Engineer: The target is a ferredoxin from Actinomycetes, or possibly one domain of it: MATYRAADIDVDTTMCQGLGYCERVAGGIFHVDEDSGLAVAPASVDGQEATDAAIAAEELCPTRAISLRLHQTTTD

The starting design is a 75-residue minibinder: SARRITKRTLQIFVKIAADLAKEQGKEKLVADIRRKIDNVNDDDDAKRDLMDELRVLMRKLGDPKFDKVVYLFNN

Modelled complex:
Amino acid sequence: MATYRAADIDVDTTMCQGLGYCERVAGGIFHVDEDSGLAVAPASVDGQEATDAAIAAEELCPTRAISLRLHQTTTD
Amino acid sequence: SARRITKRTLQIFVKIAADLAKEQGKEKLVADIRRKIDNVNDDDDAKRDLMDELRVLMRKLGDPKFDKVVYLFNN
Repeated sequence: MATYRAADIDVDTTMCQGLGYCERVAGGIFHVDEDSGLAVAPASVDGQEATDAAIAAEELCPTRAISLRLHQTTTD
Repeated sequence: SARRITKRTLQIFVKIAADLAKEQGKEKLVADIRRKIDNVNDDDDAKRDLMDELRVLMRKLGDPKFDKVVYLFNN
């Protein structure tokens, strides 16, 4: 059992309310778009640190607008 | 899951509050609630009460948008 090394990211713009706490916890990944007022993210991230930040952003999103598909690391 | 108020959710938000407090030299405002969160048991009412304490703290730190976060977790 391990940490995750990568994530695919989906932001459901019909659920997002643009409160920006995802940007505060993971500003290298999530940004509130100035035109739409909604969170945007790349389709995926690589690396354990980026993946951990994306997990934190998903966890704190009160509307569940952020969904992740996680890719595990092993002990090797 | 991400919707329910968990200890981890509280820990993420209190870190945001701590960073904001540090920018303002108000770190002392965060110490007590951080300790309460680290020691919270598996009691949904206790976690909800701590989320309300965070709401008050974030308003003192100049972030009233957090009221909306608390509303969304409660509804």

Where do they meet?

Analyst: The target's site combines Leu19, Tyr21, Ala56, Leu60 and Pro62 with polar Gln17 and Thr63 and charged Arg24, Glu59 and Arg64. The binder faces it with its first and fourth helices and nearby loops. All structures and outcomes here are computed predictions, with nothing measured in a lab.

Engineer: Binder Leu72, in the fourth helix, rests against the target's Gln17, Pro62 and Thr63. What does methionine do in its place?

Analyst: The modelled interface deteriorates, so the starting sequence remains the working design. The mutant cannot be placed reliably on the target. Branched leucine may fit this patch better than a longer, more flexible chain.

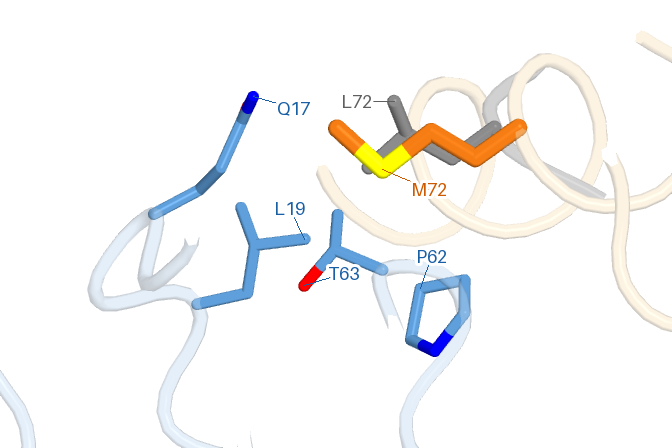
Methionine (orange) in place of binder Leu72 (gray), with target Gln17, Leu19, Pro62 and Thr63 (blue). Each close-up shows one of several predicted models, with close polar atoms joined by dashes; the text follows the consensus of the predictions, so the two can differ.

Engineer: What about asparagine in place of Lys65, a loop residue that grazes target Leu19 and Tyr21?

Analyst: Predicted binding is essentially unchanged, and the mutation is not kept. Asparagine sits more closely against both residues, apparently without a net benefit.

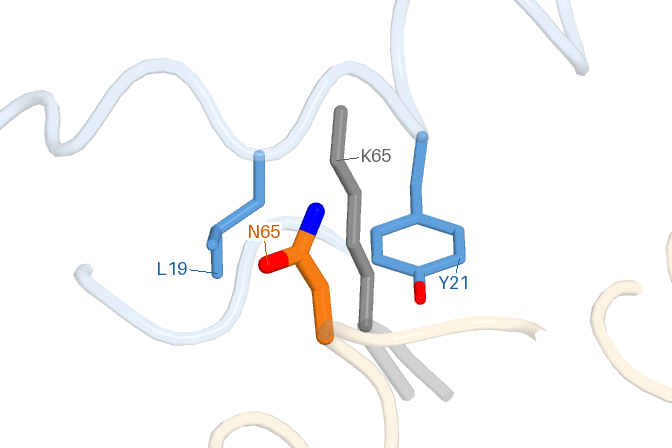
Asparagine in place of Lys65, beside target Leu19 and Tyr21.

Engineer: At those same positions, suppose we put glutamine in place of Lys65 and valine in place of Leu72?

Analyst: The pair is predicted to weaken binding and is dropped. No dependable bound arrangement emerges. Valine may be too short to fill leucine's space, though glutamine could also be responsible.

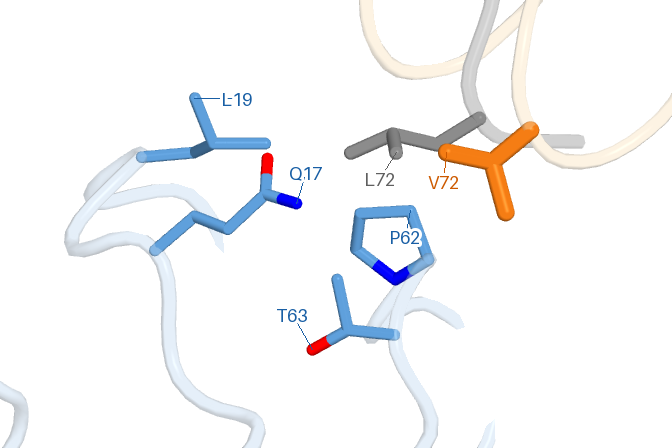
Valine in place of Leu72, with target Gln17, Leu19, Pro62 and Thr63.

Engineer: In the binder's first helix, Arg8 lies against target Glu59, and Leu20 just reaches target Arg24. What happens with aspartate in place of Arg8 and methionine in place of Leu20?

Analyst: Predicted binding is greatly reduced, so neither stays. The mutant's position on the target is uncertain. Aspartate plausibly repels Glu59, but its effect cannot be separated from methionine's.

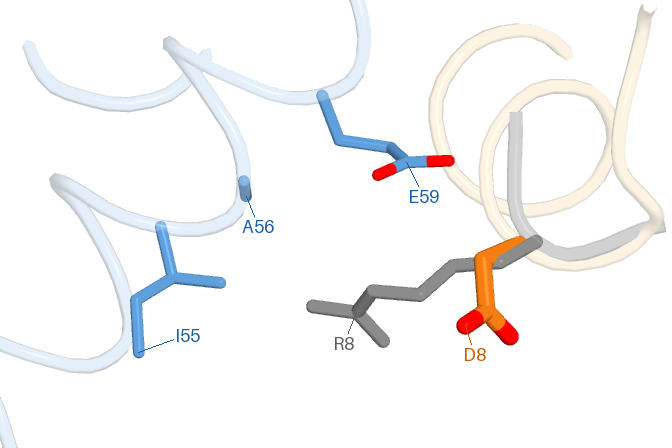
Aspartate in place of Arg8, overlaid on the earlier design's pose, with target Ile55, Ala56 and Glu59.

Engineer: And leucine in place of Ile12, which meets target Ala56, Glu59 and Leu60 from the first helix?

Analyst: The modelled interface improves, and this becomes the working design. Leucine contacts Ala56 and Leu60 but here leaves Glu59. The two side chains are the same size, so the different branching probably suits this nonpolar patch.

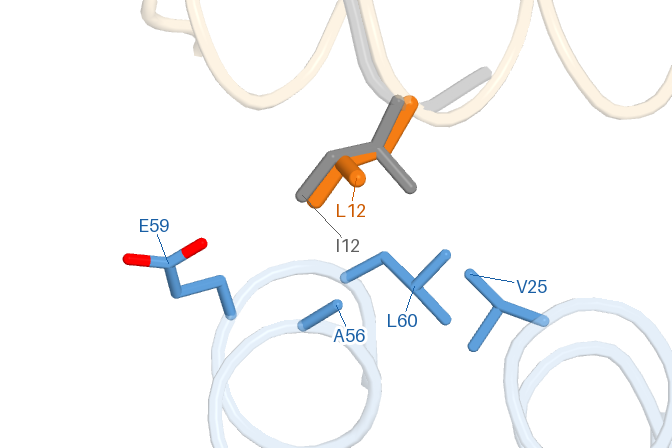
Leucine in place of Ile12, among target Val25, Ala56, Glu59 and Leu60.

Engineer: In the fourth helix, binder Lys68 hydrogen-bonds to target Gln17 and touches Leu19, while binder Phe73 covers target Pro62. How about arginine in place of Lys68 and leucine in place of Phe73?

Analyst: Predicted binding stays about level, and the working design stands. Both replacements keep those contacts, although binder Arg3 loses one with target Pro62. Preserving the charge at one position and hydrophobicity at the other may be enough.

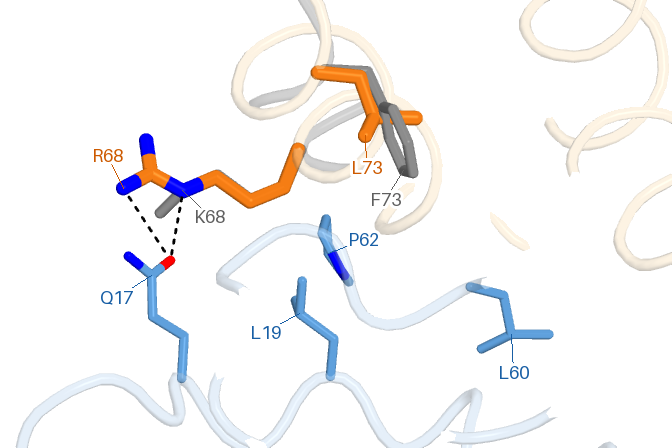
Arginine in place of Lys68 and leucine in place of Phe73, with target Gln17, Leu19, Leu60 and Pro62.

Engineer: In the binder's loops, Thr9 now only brushes target Glu59, and Lys65 hydrogen-bonds to the backbone of target Leu19. What of valine in place of Thr9 with asparagine in place of Lys65?

Analyst: Together they are predicted to strengthen binding, and both carry forward. Valine still only brushes Glu59, while asparagine settles against target Leu19 and Tyr21. Asparagine alone made little difference earlier, hinting at valine or the combination, but the background has changed too.

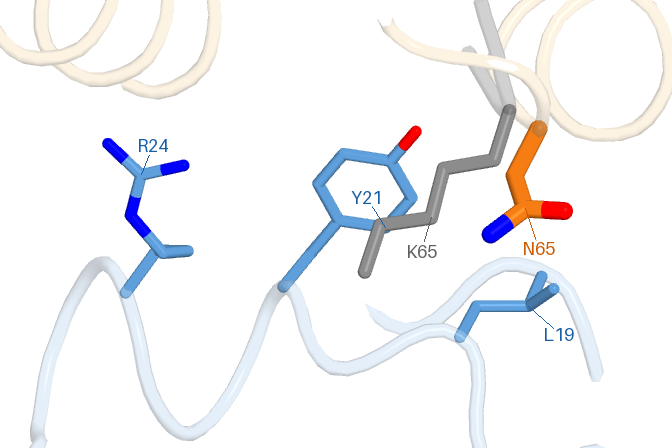
Asparagine in place of Lys65, near target Leu19, Tyr21 and Arg24.

Engineer: Binder Arg55, in the third helix, makes no lasting contact with the target. What if glutamate takes its place?

Analyst: Predicted binding is improved, so glutamate joins the working design. It has no consistent target contact either, though binder Leu72 regains its contact with target Thr63. The effect may be indirect; the contacts do not establish a cause.

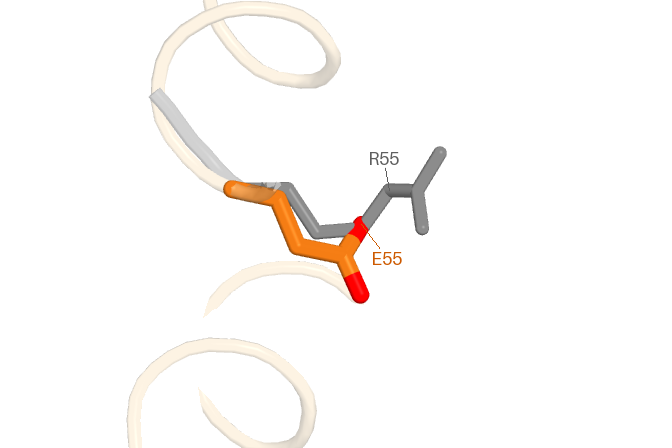
Glutamate in place of Arg55, with no target residue close enough to show.

Engineer: Binder Arg4, in the opening loop, skims target Arg64, and Ile16, in the first helix, presses on target Tyr21 and Arg24. How does aspartate in place of Arg4 fare with arginine in place of Ile16?

Analyst: The modelled interface deteriorates sharply, and both are discarded. There is no trustworthy placement to inspect. Arginine beside Arg24 could trade hydrophobic packing for charge repulsion, although aspartate may contribute.

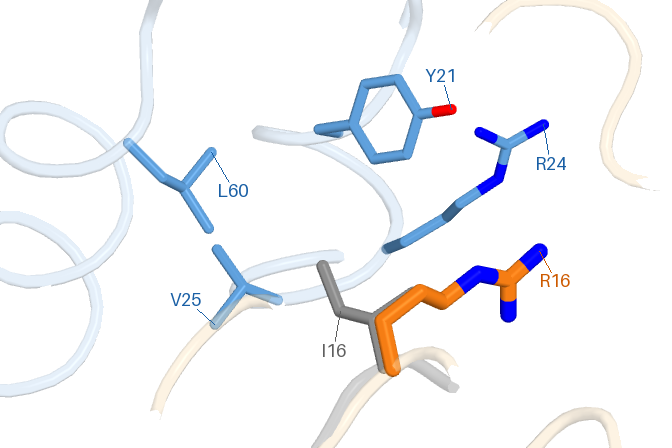
Arginine in place of Ile16, with target Tyr21, Arg24, Val25 and Leu60.

Engineer: What about leucine in place of Lys68, which currently leans on target Leu19?

Analyst: That is predicted to weaken binding, so lysine stays. Leucine still meets Leu19, but binder Leu72 loses target Thr63. A long side chain with a polar tip may be better suited to this spot near target Gln17.

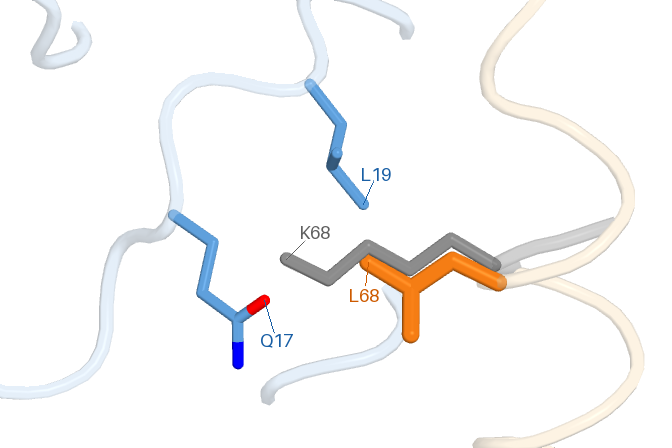
Leucine in place of Lys68, beside target Gln17 and Leu19.

Engineer: Binder Phe66, in the fourth helix, lies against target Tyr21 and hydrogen-bonds to it through its own backbone. And with methionine in its place?

Analyst: Predicted binding is reduced, and phenylalanine is retained. The hydrogen bond survives but the packing goes, while binder Leu20 gains contact with target Arg24. That suggests the aromatic ring itself matters against Tyr21.

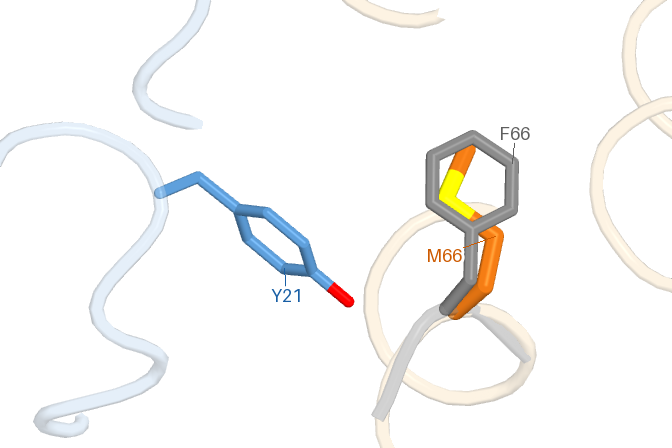
Methionine in place of Phe66, next to target Tyr21.

Engineer: Binder Arg8 now forms a salt bridge with target Glu59, and binder Lys68 still touches target Leu19. What comes of lysine in place of Arg8 and asparagine in place of Lys68?

Analyst: The modelled interface deteriorates severely, so neither is adopted. Lysine keeps the salt bridge and lies against Glu59, while asparagine exchanges Leu19 for a hydrogen bond to target Gln17. Binder Arg3 and Leu72 lose target Pro62 and Thr63, respectively. Lost packing may outweigh the polar contacts, but neither mutation can be singled out.

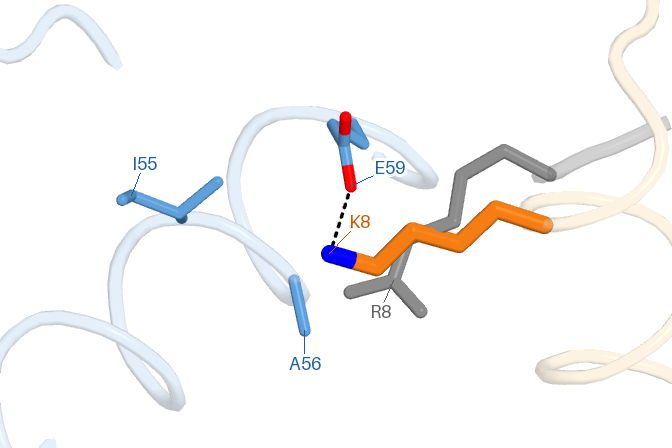
Lysine in place of Arg8, with target Ile55, Ala56 and Glu59.

Engineer: Binder Leu12 sits on target Ala56 and Leu60, and Met58, in the third helix, hardly reaches target Tyr21 and Arg24. Suppose we put lysine in place of Leu12 and glutamate in place of Met58?

Analyst: Predicted binding is much reduced, and the working design stands. Lysine keeps leucine's neighbours, while the new glutamate has no stable target contact. Binder Ser1 and Arg3 gain polar contacts with the target's Arg64 and Glu58, respectively, but binder Asp63 and Asn65 stop packing against target Tyr21. A charge on the nonpolar patch is a likely cost, though losing methionine could also matter.

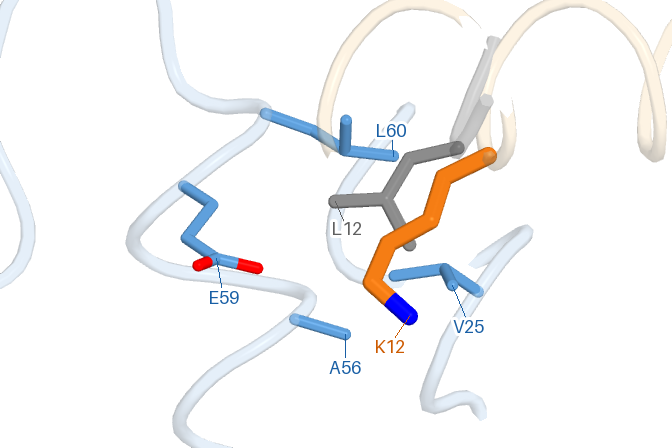
Lysine in place of Leu12, among target Val25, Ala56, Glu59 and Leu60.

Engineer: Binder Arg3, in the opening loop, hydrogen-bonds to the target backbone at Glu59 and Cys61 and touches Pro62 and the like-charged Arg64. Asn74, in the fourth helix, has no regular target partner. What about lysine in place of each?

Analyst: The modelled interface improves, and both lysines are kept. Lys3 retains only the packing against Arg64, and Lys74 has no steady partner. Less repulsion from Arg64 might offset the lost hydrogen bonds, but either mutation could account for the gain.

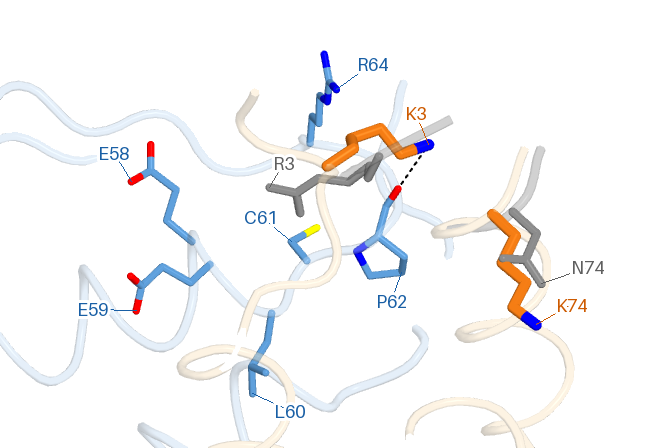
Lysines in place of Arg3 and Asn74, with target residues including Glu59, Cys61, Pro62 and Arg64.

Engineer: And tryptophan in place of Phe73, which now spans target Leu60 and Pro62?

Analyst: It is predicted to weaken binding and is set aside. Tryptophan keeps both contacts and binder Lys3 gains Pro62, so the contacts do not explain the result. The larger ring may fit less comfortably.

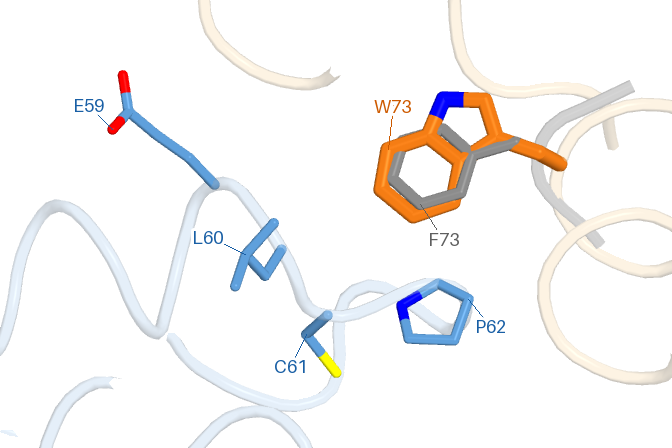
Tryptophan in place of Phe73, with target Glu59, Leu60, Cys61 and Pro62.

Engineer: Binder Asp63, in a loop, touches and hydrogen-bonds to target Tyr21 and forms a salt bridge with target Arg24. What does glutamate do in its place?

Analyst: Predicted binding is about the same, so aspartate remains. Glutamate preserves both polar interactions, probably the important ones, but not the packing. Binder Lys3 and Asn65 also lose their packing, while binder Arg4 hydrogen-bonds to the target backbone at Cys61 and Pro62, close to Arg64's like charge.

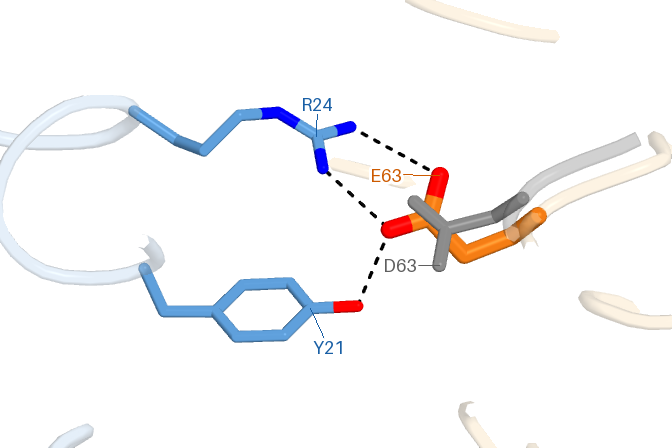
Glutamate in place of Asp63, beside target Tyr21 and Arg24.

Engineer: Which design is best overall?

Analyst: The working design carrying Lys3, Val9, Leu12, Glu55, Asn65 and Lys74. Its interface is confidently modelled, and predicted binding is greatly improved over the start. Its sequence is: SAKRITKRVLQLFVKIAADLAKEQGKEKLVADIRRKIDNVNDDDDAKRDLMDELEVLMRKLGDPNFDKVVYLFKN

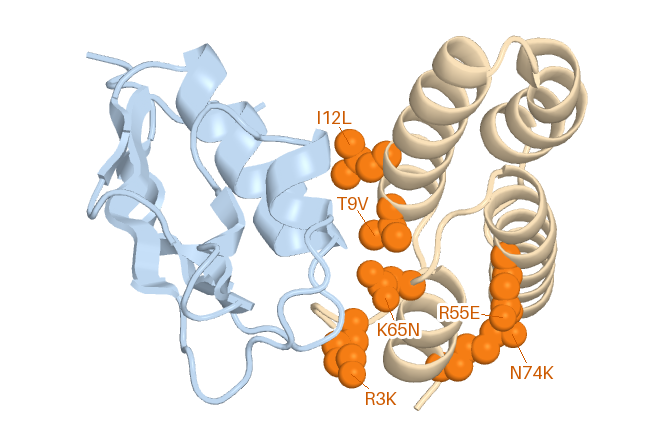
The final complex, with the target pale blue, the binder pale orange and side chains that differ from the start as orange spheres.

Engineer: So what does this target want from a binder?

Analyst: The predictions favor well-fitted hydrophobic side chains: binder Leu12 on target Ala56 and Leu60, binder Phe66 on target Tyr21, and binder Leu72 on target Pro62 and Thr63. The binder's Phe13, Ile16, Val69 and Phe73 complete that surface. Around it, they favor an acid at binder position 63 for target Tyr21 and Arg24, arginine at 8 facing target Glu59, and a long, positive side chain at 68. Glutamate at 55 helps from outside the interface.

They disfavor methionine at 66 or 72, tryptophan at 73 and leucine at 68. An acid at 8 and positive charges at 12 or 16 also look worth avoiding, although that evidence comes only from paired mutations.